Engineer: The target is an ArnR1-like winged helix-turn-helix domain-containing protein from Cytophagales.

Target sequence: MVLTFGQYSTLAAMRRCVTREQLAAQTSFDQLMVKYYIMVLLSNGLVAASYDEEDNDLCYKLTDAGVDCIQDYERSNPELTIRRMVY

Starting minibinder: MSLKERVKELAREGPESSVKLRDEFGFIYRLFLLKDGDDYVGAVVAYNSKGEPSPEYIEIRVSSKKSLLNRLARIVLSSEEYEEAKKFLEALQ

Predicted structure:
């Protein structure tokens, strides 16, 4: 699968299980952006939802296909990194 | 000034000096093209629904204009976006 920038940024934030709120905090995407990117990644089988009983909320993490997809993307694009503008 | 600070200023002050990229959901991404020492850099910045730039950006850093255009064409650009990026890069020196 060829990832868009938004899909890659979202996938890269899910290396550990994260809730929608945690994903928004990490990426600084608003709720609408998070909703649409999660929906695409779920429908393509790159992430899976599970219920986190401690947080009483869904969390999302990479499937095996999602891990492979990130690795292929980064291997194909060694010149590309995610930066923060900080402060 | 650091590259990160230059990108921050460009993203907040000069969106008209960027290539607007198409997103599958209609979200706004902008490509800023810069020279940083001997390197050529493409900085891809997302904007939220209020028009505010994300503090994250994707940096693509290469050593030549040709290499940057080739990488961008493979990752992000339609032919229209490619030609616009080429014009911006040709103006860099």
């Amino acid at each position: 699968m060829v990832l868009t920038f938004g899909q890659y940024s979202t996938l890269a934030a899910m290396r550990r299980c994260v809730t929608r709120e945690q994903l928004a905090a990490q990426t600084s995407f608003d709720q609408l952006m998070v909703k649409y990117y999660i929906m695409v990644l779920l429908s393509n089988g790159l992430v899976a939802a599970s219920y986190d009983e401690e947080d009483n909320d869904l969390c999302y993490k990479l499937t095996d296909a999602g891990v492979d997809c990130i690795q292929d993307y980064e291997r194909s694009n060694p010149e590309l990194t995610i930066r923060r503008m900080v402060y | 000034m650091s590259l990160k600070e230059r990108v921050k200023e460009l993203a907040r002050e000069g969106p008209e000096s960027s290539v607007k990229l198409r997103d599958e959901f209609g979200f706004i991404y902008r490509l800023f093209l810069l020279k940083d020492g001997d390197d050529y850099v493409g900085a891809v910045v997302a904007y939220n629904s209020k028009g505010e730039p994300s503090p994250e950006y994707i940096e693509i850093r290469v050593s030549s204009k040709k290499s940057l255009l080739n990488r961008l064409a493979r990752i992000v650009l339609s032919s229209e976006e490619y030609e616009e990026a080429k014009k911006f890069l040709e103006a860099l020196q």

Analyst: All structures and binding changes here are computed predictions, not measurements.

Engineer: The first step mutates binder Phe27 to Trp. The phenylalanine rests against target Leu32, Met33, Tyr36 and Tyr37. Does this impair binding?

Analyst: Yes, predicted binding is severely impaired, and the starting design remains the incumbent. No reliable bound arrangement emerges, so I can only infer that the larger ring fits poorly against this target helix.

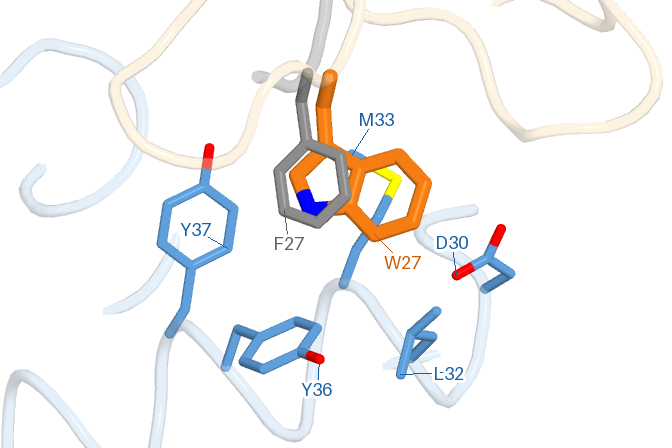
Binder Phe27 to Trp, with the old side chain gray, the new one orange, and target residues, including Leu32, Met33, Tyr36 and Tyr37, blue. Throughout, dashed lines are the polar contacts of just the one model drawn; the discussion ignores those that don't recur across predictions.

Engineer: If binder Phe27 to Ile went in with Ile60 to His, where the old isoleucine touches target Leu80, would the complex be more or less stable?

Analyst: Far less stable in the prediction, which cannot place the binder with confidence. Losing an aromatic face and putting a polar ring beside leucine could each hurt.

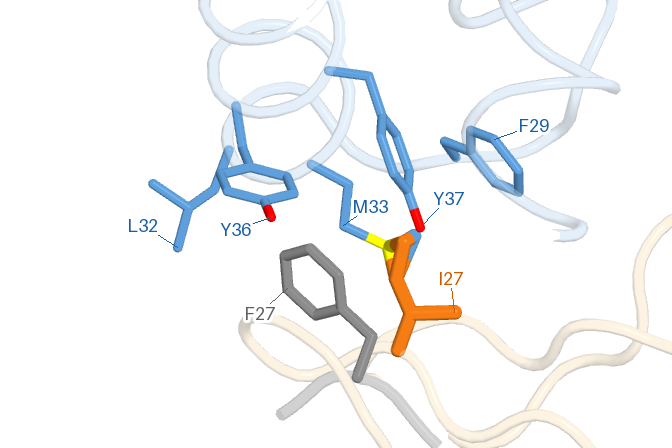
Binder Phe27 to Ile beside target Leu32, Met33, Tyr36 and Tyr37.

Engineer: Binder Ser54 hydrogen-bonds to the target's Thr27 backbone, while Glu56 contacts target Ile82 and forms a salt bridge with Arg84. Are Ser54 to Asn and Glu56 to Ser likely to be harmful together?

Analyst: No, they are predicted to help, and both enter the incumbent. Binder Asn54 keeps the hydrogen bond and adds contact with target Ser28, while Ser56 only grazes the target strand. The salt bridge appears dispensable, though neither mutation can be credited alone.

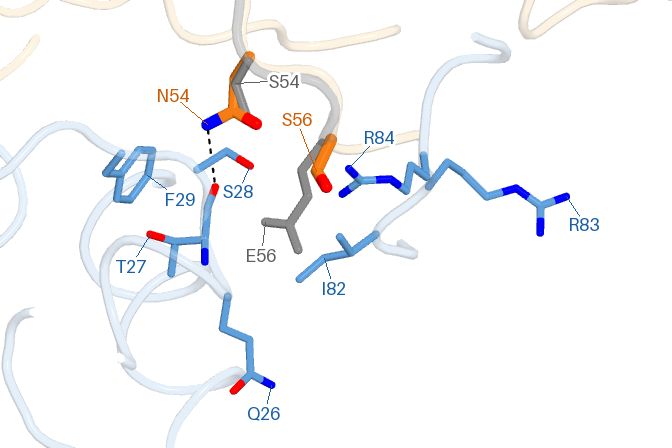
Binder Ser54 to Asn and Glu56 to Ser near target Thr27, Ser28, Ile82 and Arg84.

Engineer: Binder Tyr29 touches target Phe5 and Gly6 and hydrogen-bonds to Tyr37; binder Ile58 lies against target Phe5 and Leu80. Does Tyr29 to Lys with Ile58 to Glu impair binding?

Analyst: Yes, modelled binding suffers greatly, with no trustworthy placement of the binder. Both mutations bring charge to the nonpolar surface around target Phe5, where shedding water would probably be costly.

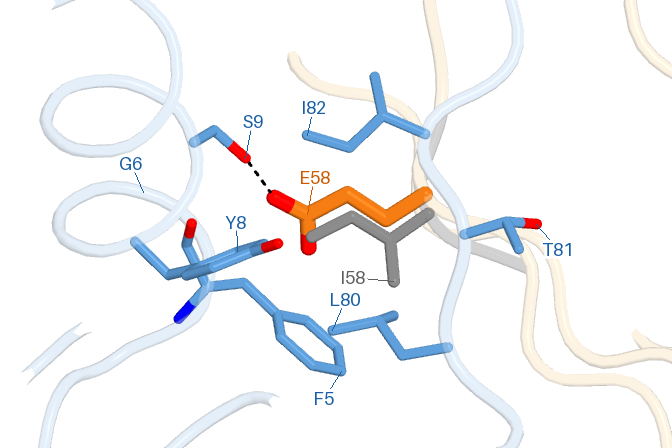
Binder Ile58 to Glu near target Phe5, Tyr8, Leu80 and Ile82.

Engineer: Binder Pro53 only brushes target Met85, and Ile60 meets target Leu80. With Pro53 to Val and Ile60 to Tyr, would the complex be more or less stable?

Analyst: Less stable, as computed. Yet binder Val53 settles against target Met85, and Tyr60 contacts target Phe5, Asn77 and Leu80 and hydrogen-bonds to Tyr73. These added contacts do not explain the decline.

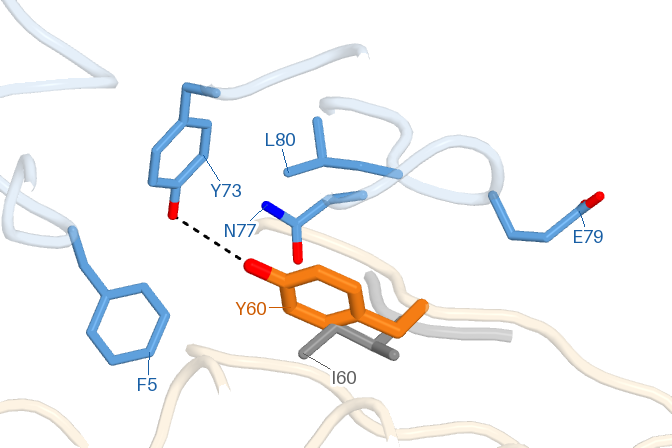
Binder Ile60 to Tyr among target Phe5, Tyr73, Asn77 and Leu80.

Engineer: Is binder Ile58 to Leu alone, at the contact with target Phe5 and Leu80, likely to be harmful?

Analyst: Yes, it is predicted to be harmful, so isoleucine stays. Leucine touches the same partners, while binder Glu24 loses its packing against target Thr4. The different branching may shift the fit in this incumbent.

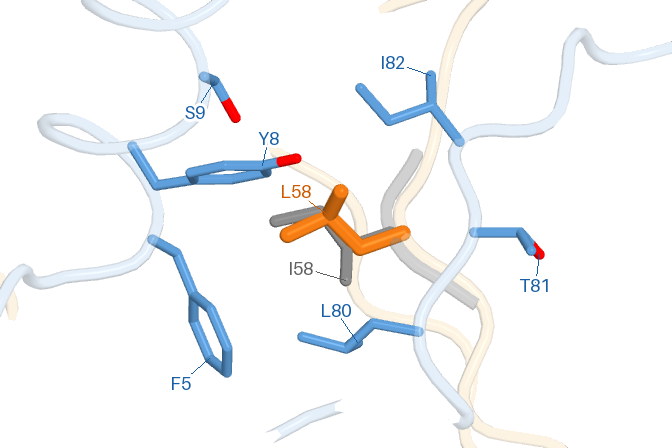
Binder Ile58 to Leu beside target Phe5, Tyr8 and Leu80.

Engineer: The next step pairs binder Tyr29 to Trp with Pro55 to Asn. The tyrosine meets target Phe5, Gly6 and Tyr37; the proline touches target Ser28 and shares a backbone hydrogen bond with Met85. Does the pair impair binding?

Analyst: No, it improves predicted binding, and both are kept. Binder Trp29 retains those contacts and reaches target Phe29. Binder Asn55 keeps the backbone bond and hydrogen-bonds to target Ser28. Broader aromatic coverage and the new polar bond may together outweigh the contacts lost between the binder's first helix and target Val86.

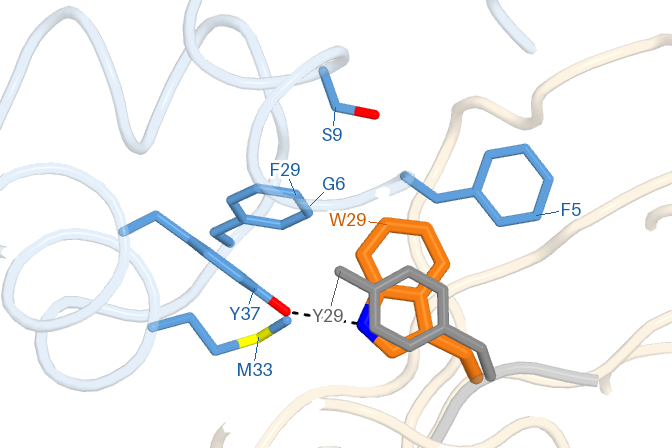
Binder Tyr29 to Trp among target Phe5, Gly6, Phe29 and Tyr37.

Engineer: Binder Glu59 forms a salt bridge with target Arg83. Binder Arg71 forms another with target Glu79 and hydrogen-bonds to Ser76 and Asn77. Would Glu59 to Leu with Arg71 to Gln make the complex more or less stable?

Analyst: Much less stable, by prediction. Binder Leu59 preserves backbone pairing with target Thr81, but Gln71 scarcely reaches its partners. Losing both salt bridges along with the arginine's hydrogen bonds is a plausible cause.

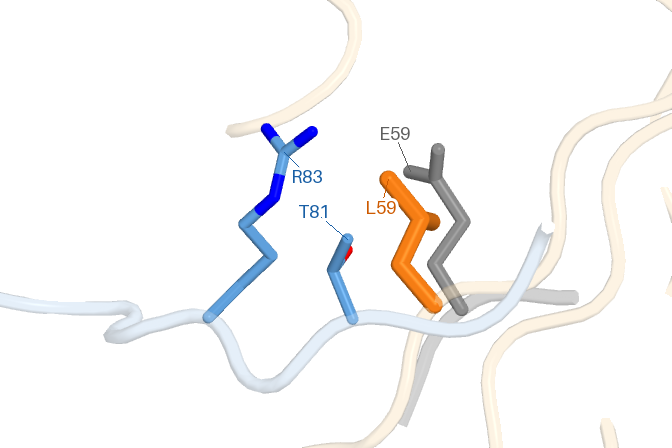
Binder Glu59 to Leu opposite target Thr81 and Arg83.

Engineer: Binder Phe25 lies on target Tyr36, Tyr37 and Val40, and Asn54 engages target Thr27, Ser28 and Phe29. Is Phe25 to Tyr with Asn54 to Arg likely to be harmful?

Analyst: Yes, the expected harm is large. Binder Tyr25 retains only target Tyr37, and Arg54 only target Ser28. The added hydroxyl, the long charged side chain, or both may unseat these loops.

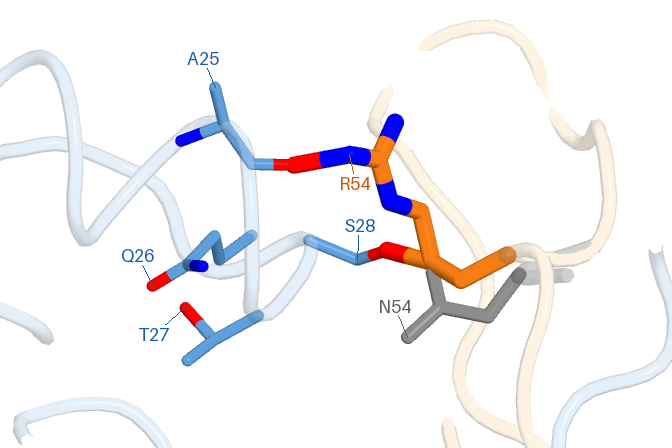
Binder Asn54 to Arg near target Gln26, Thr27 and Ser28, with the old binder laid onto the new pose.

Engineer: Binder Trp29 spans target Phe5, Gly6, Phe29 and Tyr37. Does Trp29 to Val impair binding?

Analyst: Yes, computed binding falls sharply. Valine reaches only target Phe5, which also loses contact with binder Leu21 and Ile75. Since tyrosine and tryptophan both serve here, this broad patch seems to need a large aromatic ring.

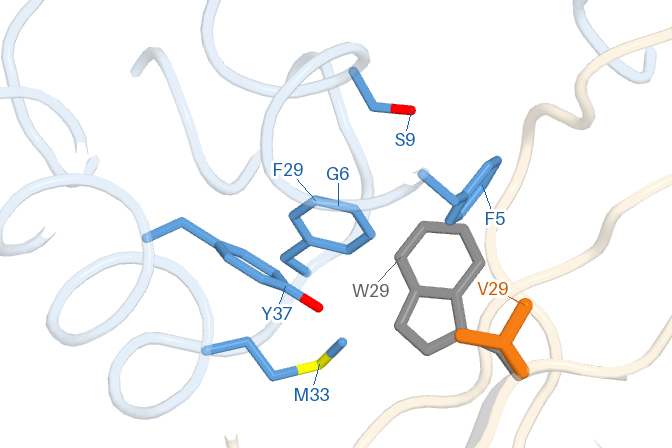
Binder Trp29 to Val facing target Phe5, Gly6, Phe29 and Tyr37.

Engineer: If binder Ile60 to Gln went in, at the contact with target Leu80, would the complex be more or less stable?

Analyst: Far less stable, as modelled. Glutamine still touches target Leu80 and even bonds to its backbone, but binder Phe27 loses packing, and Trp29 a hydrogen bond, with target Tyr37. Histidine and tyrosine also appeared here in losing pairs, suggesting that the site prefers a compact nonpolar group.

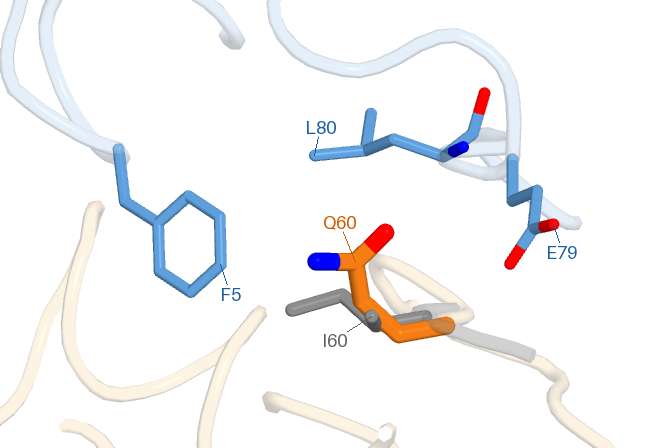
Binder Ile60 to Gln beside target Phe5, Glu79 and Leu80.

Engineer: Binder Glu24 hydrogen-bonds to target Thr4 and Gln7, and Asn48 touches target Asp30. Is Glu24 to Met with Asn48 to Met likely to be harmful?

Analyst: Yes, harmful in the prediction. Binder Met24 trades those bonds for contact with target Val40, and Met48 hardly engages. Nonpolar side chains probably cannot stand in for these polar interactions.

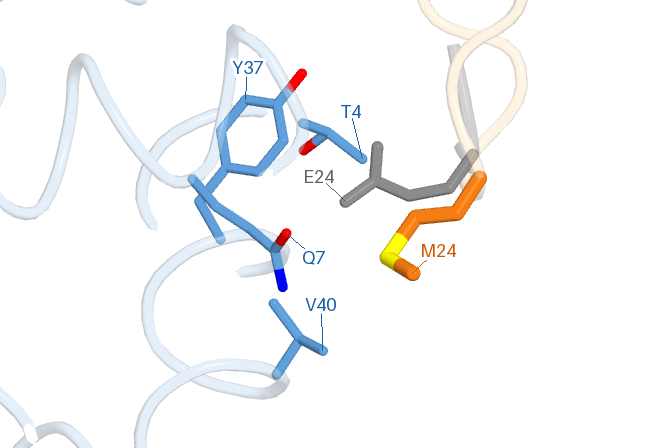
Binder Glu24 to Met near target Thr4, Gln7, Tyr37 and Val40.

Engineer: Binder Ser49 hydrogen-bonds to target Asp30 through both backbone and side chain. Does Ser49 to Asp impair binding?

Analyst: No, predicted binding improves, making this the incumbent. The backbone bond survives, but two negative charges now sit close, so local chemistry does not explain the gain. Rearrangement elsewhere may contribute: binder Glu24 engages target Tyr37 and binder Trp29 reaches target Met33, although some other contacts disappear.

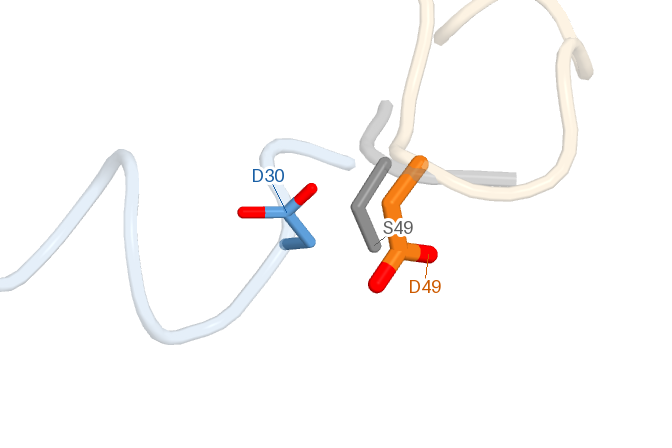
Binder Ser49 to Asp next to target Asp30.

Engineer: Binder Asn54 now meets target Thr27 and Ser28, and Ile58 still touches target Phe5 and Leu80. With Asn54 to Ser and Ile58 to Leu, would the complex be more or less stable?

Analyst: More stable, as computed, and both carry forward. Binder Ser54 touches target Phe29, Leu58 nestles among target Phe5, Tyr8 and Ile82, and Asn55 gains a bond to the target's Gln26 backbone. Leucine alone lost earlier, so its effect probably depends on the surrounding sequence.

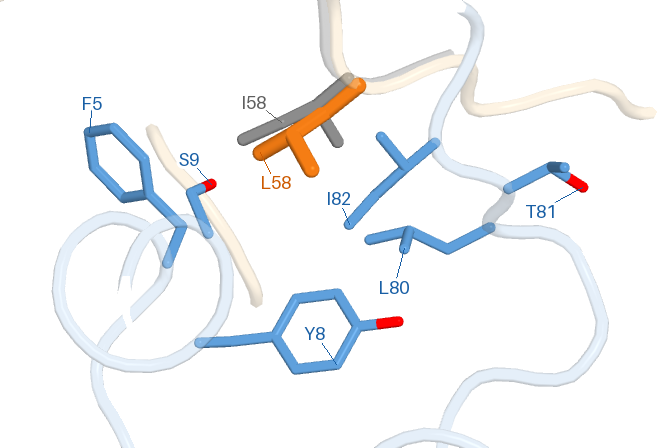
Binder Ile58 to Leu among target Phe5, Tyr8, Leu80 and Ile82.

Engineer: Binder Arg61 pairs its backbone with that of target Glu79. Is Arg61 to Lys likely to be harmful?

Analyst: No, it is predicted to be neutral, and the incumbent stands. Lysine makes the same backbone hydrogen bond, which presumably depends little on which basic side chain is attached.

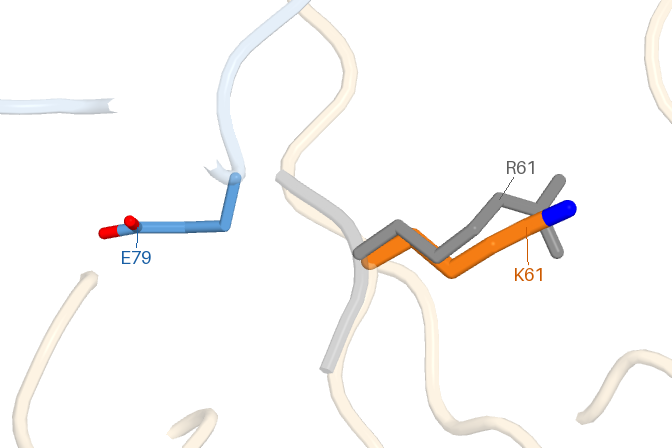
Binder Arg61 to Lys opposite target Glu79.

Engineer: Binder Pro53 skims target Ser28, while Glu59 pairs with the target's Thr81 backbone and bridges to Arg83. Does Pro53 to Ala with Glu59 to Arg impair binding?

Analyst: No, modelled binding is about the same, and neither is adopted. Binder Ala53 stays peripheral. Binder Arg59 keeps the backbone pairing and adds a hydrogen bond to target Thr81, perhaps offsetting repulsion from Arg83. That salt bridge looks inessential, hinting that binder Arg71 mattered when both bridges were lost.

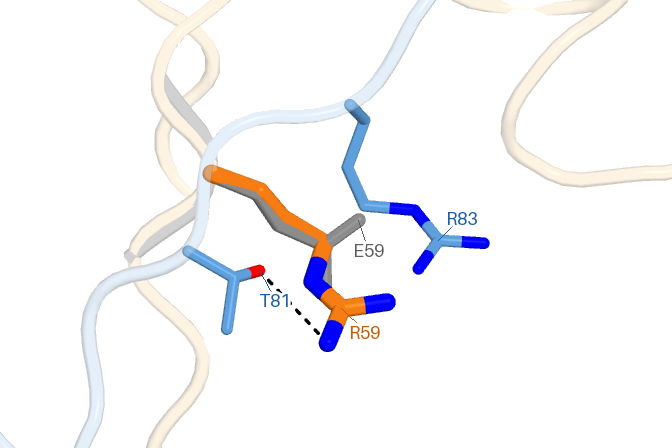
Binder Glu59 to Arg opposite target Thr81 and Arg83.

Engineer: Binder Asn55 hydrogen-bonds to target Gln26, Thr27, Arg84 and Met85 and touches Ser28 and Val86. Would Asn55 to Gly leave the complex more or less stable?

Analyst: Much less stable, the prediction says. Of those contacts, only the backbone bond to target Met85 remains. Asparagine appears to tie two target segments together, and glycine may also leave the loop looser than either asparagine or the original proline does.

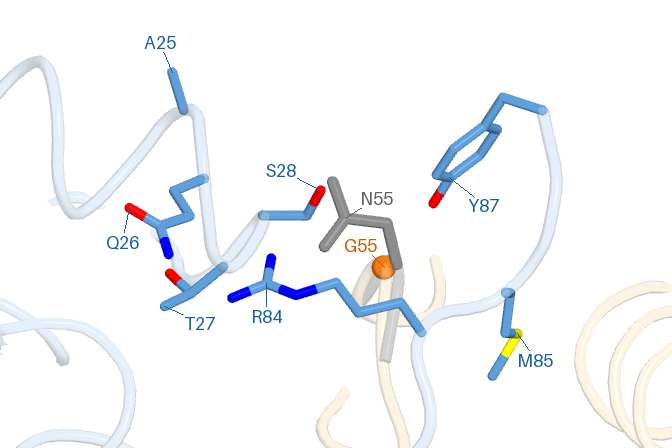
Binder Asn55 to Gly near target Gln26, Thr27, Ser28, Arg84 and Met85.

Engineer: Binder Ser54 touches target Phe29, and Glu59 has its salt bridge to target Arg83. Is Ser54 to Met with Glu59 to Gln likely to be harmful?

Analyst: Yes, it is expected to be very harmful. Binder Met54 spreads over target Ser28, Phe29, Asp30 and Met33, while binder Asn48 and Asp49 lose contacts with that aspartate. Binder Gln59 gives up the salt bridge. Because arginine was tolerated there, crowding by methionine seems likelier, though it is not isolated.

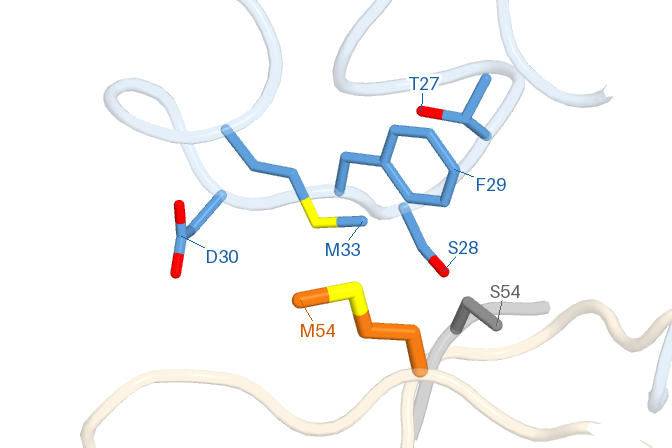
Binder Ser54 to Met against target Ser28, Phe29, Asp30 and Met33.

Engineer: Binder Ser56 contacts target Arg84, and Leu58 sits among target Phe5, Tyr8 and Ile82. Does Ser56 to Gln with Leu58 to Trp impair binding?

Analyst: Yes, predicted binding is impaired. Binder Gln56 gains hydrogen bonds to target Ser9 and Thr27, while Trp58 touches target Tyr8, Leu80 and Ile82 but leaves Phe5. Binder Ile75 also loses target Asn77 and Leu80. The extra bulk may disturb the close fit.

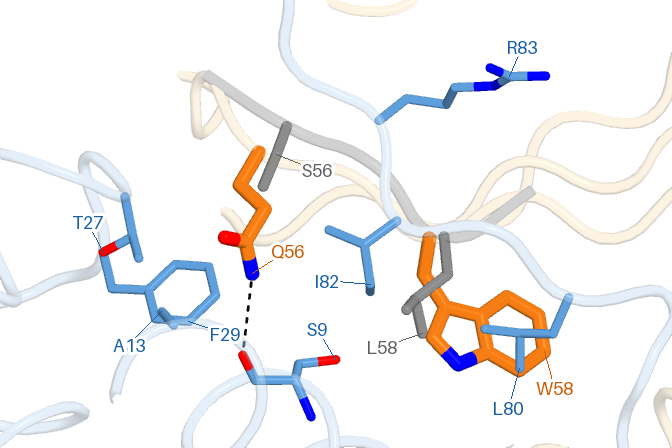
Binder Ser56 to Gln and Leu58 to Trp near target Ser9, Thr27, Leu80 and Ile82.

Engineer: Which design is best overall?

Analyst: The incumbent carrying Tyr29 to Trp, Ser49 to Asp, Pro55 to Asn, Glu56 to Ser and Ile58 to Leu, with position 54 back at serine. Its predicted binding is far better than the starting design's.

Final sequence: MSLKERVKELAREGPESSVKLRDEFGFIWRLFLLKDGDDYVGAVVAYNDKGEPSNSYLEIRVSSKKSLLNRLARIVLSSEEYEEAKKFLEALQ

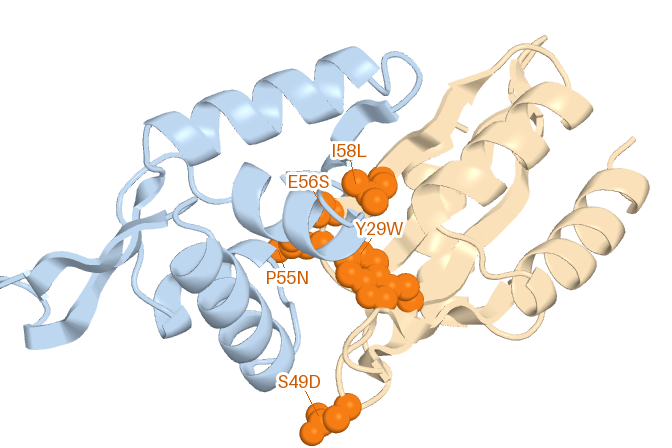
The whole final complex, with the target pale blue, the binder pale orange, and side chains that differ from the start as orange spheres.

Engineer: What does this target want from a binder?

Analyst: The predictions favor aromatic coverage of its helices: binder Phe25 and Phe27 along the target helix bearing Tyr36, and Trp29 over target Phe5, Gly6 and Met33. They also favor a binder strand whose positions 57, 59 and 61 pair backbones with target Arg83, Thr81 and Glu79. Its positions 58 and 60 do best with medium-sized aliphatic side chains, while 59 and 61 tolerate some substitution.

Around that core, they favor binder Asn55 linking two target segments and small residues at 54 and 56. Binder Glu24, Asn48 and Arg71 look worth keeping, although the evidence for them, as for 25, 54 and 56, comes from paired mutations. Binder Asp49 is preferred for unclear reasons.

They disfavor enlarging binder position 27, shrinking 29, putting glycine at 55, or bringing polar groups to the patch around target Phe5 and Leu80. Extra contacts alone do not ensure better predicted binding.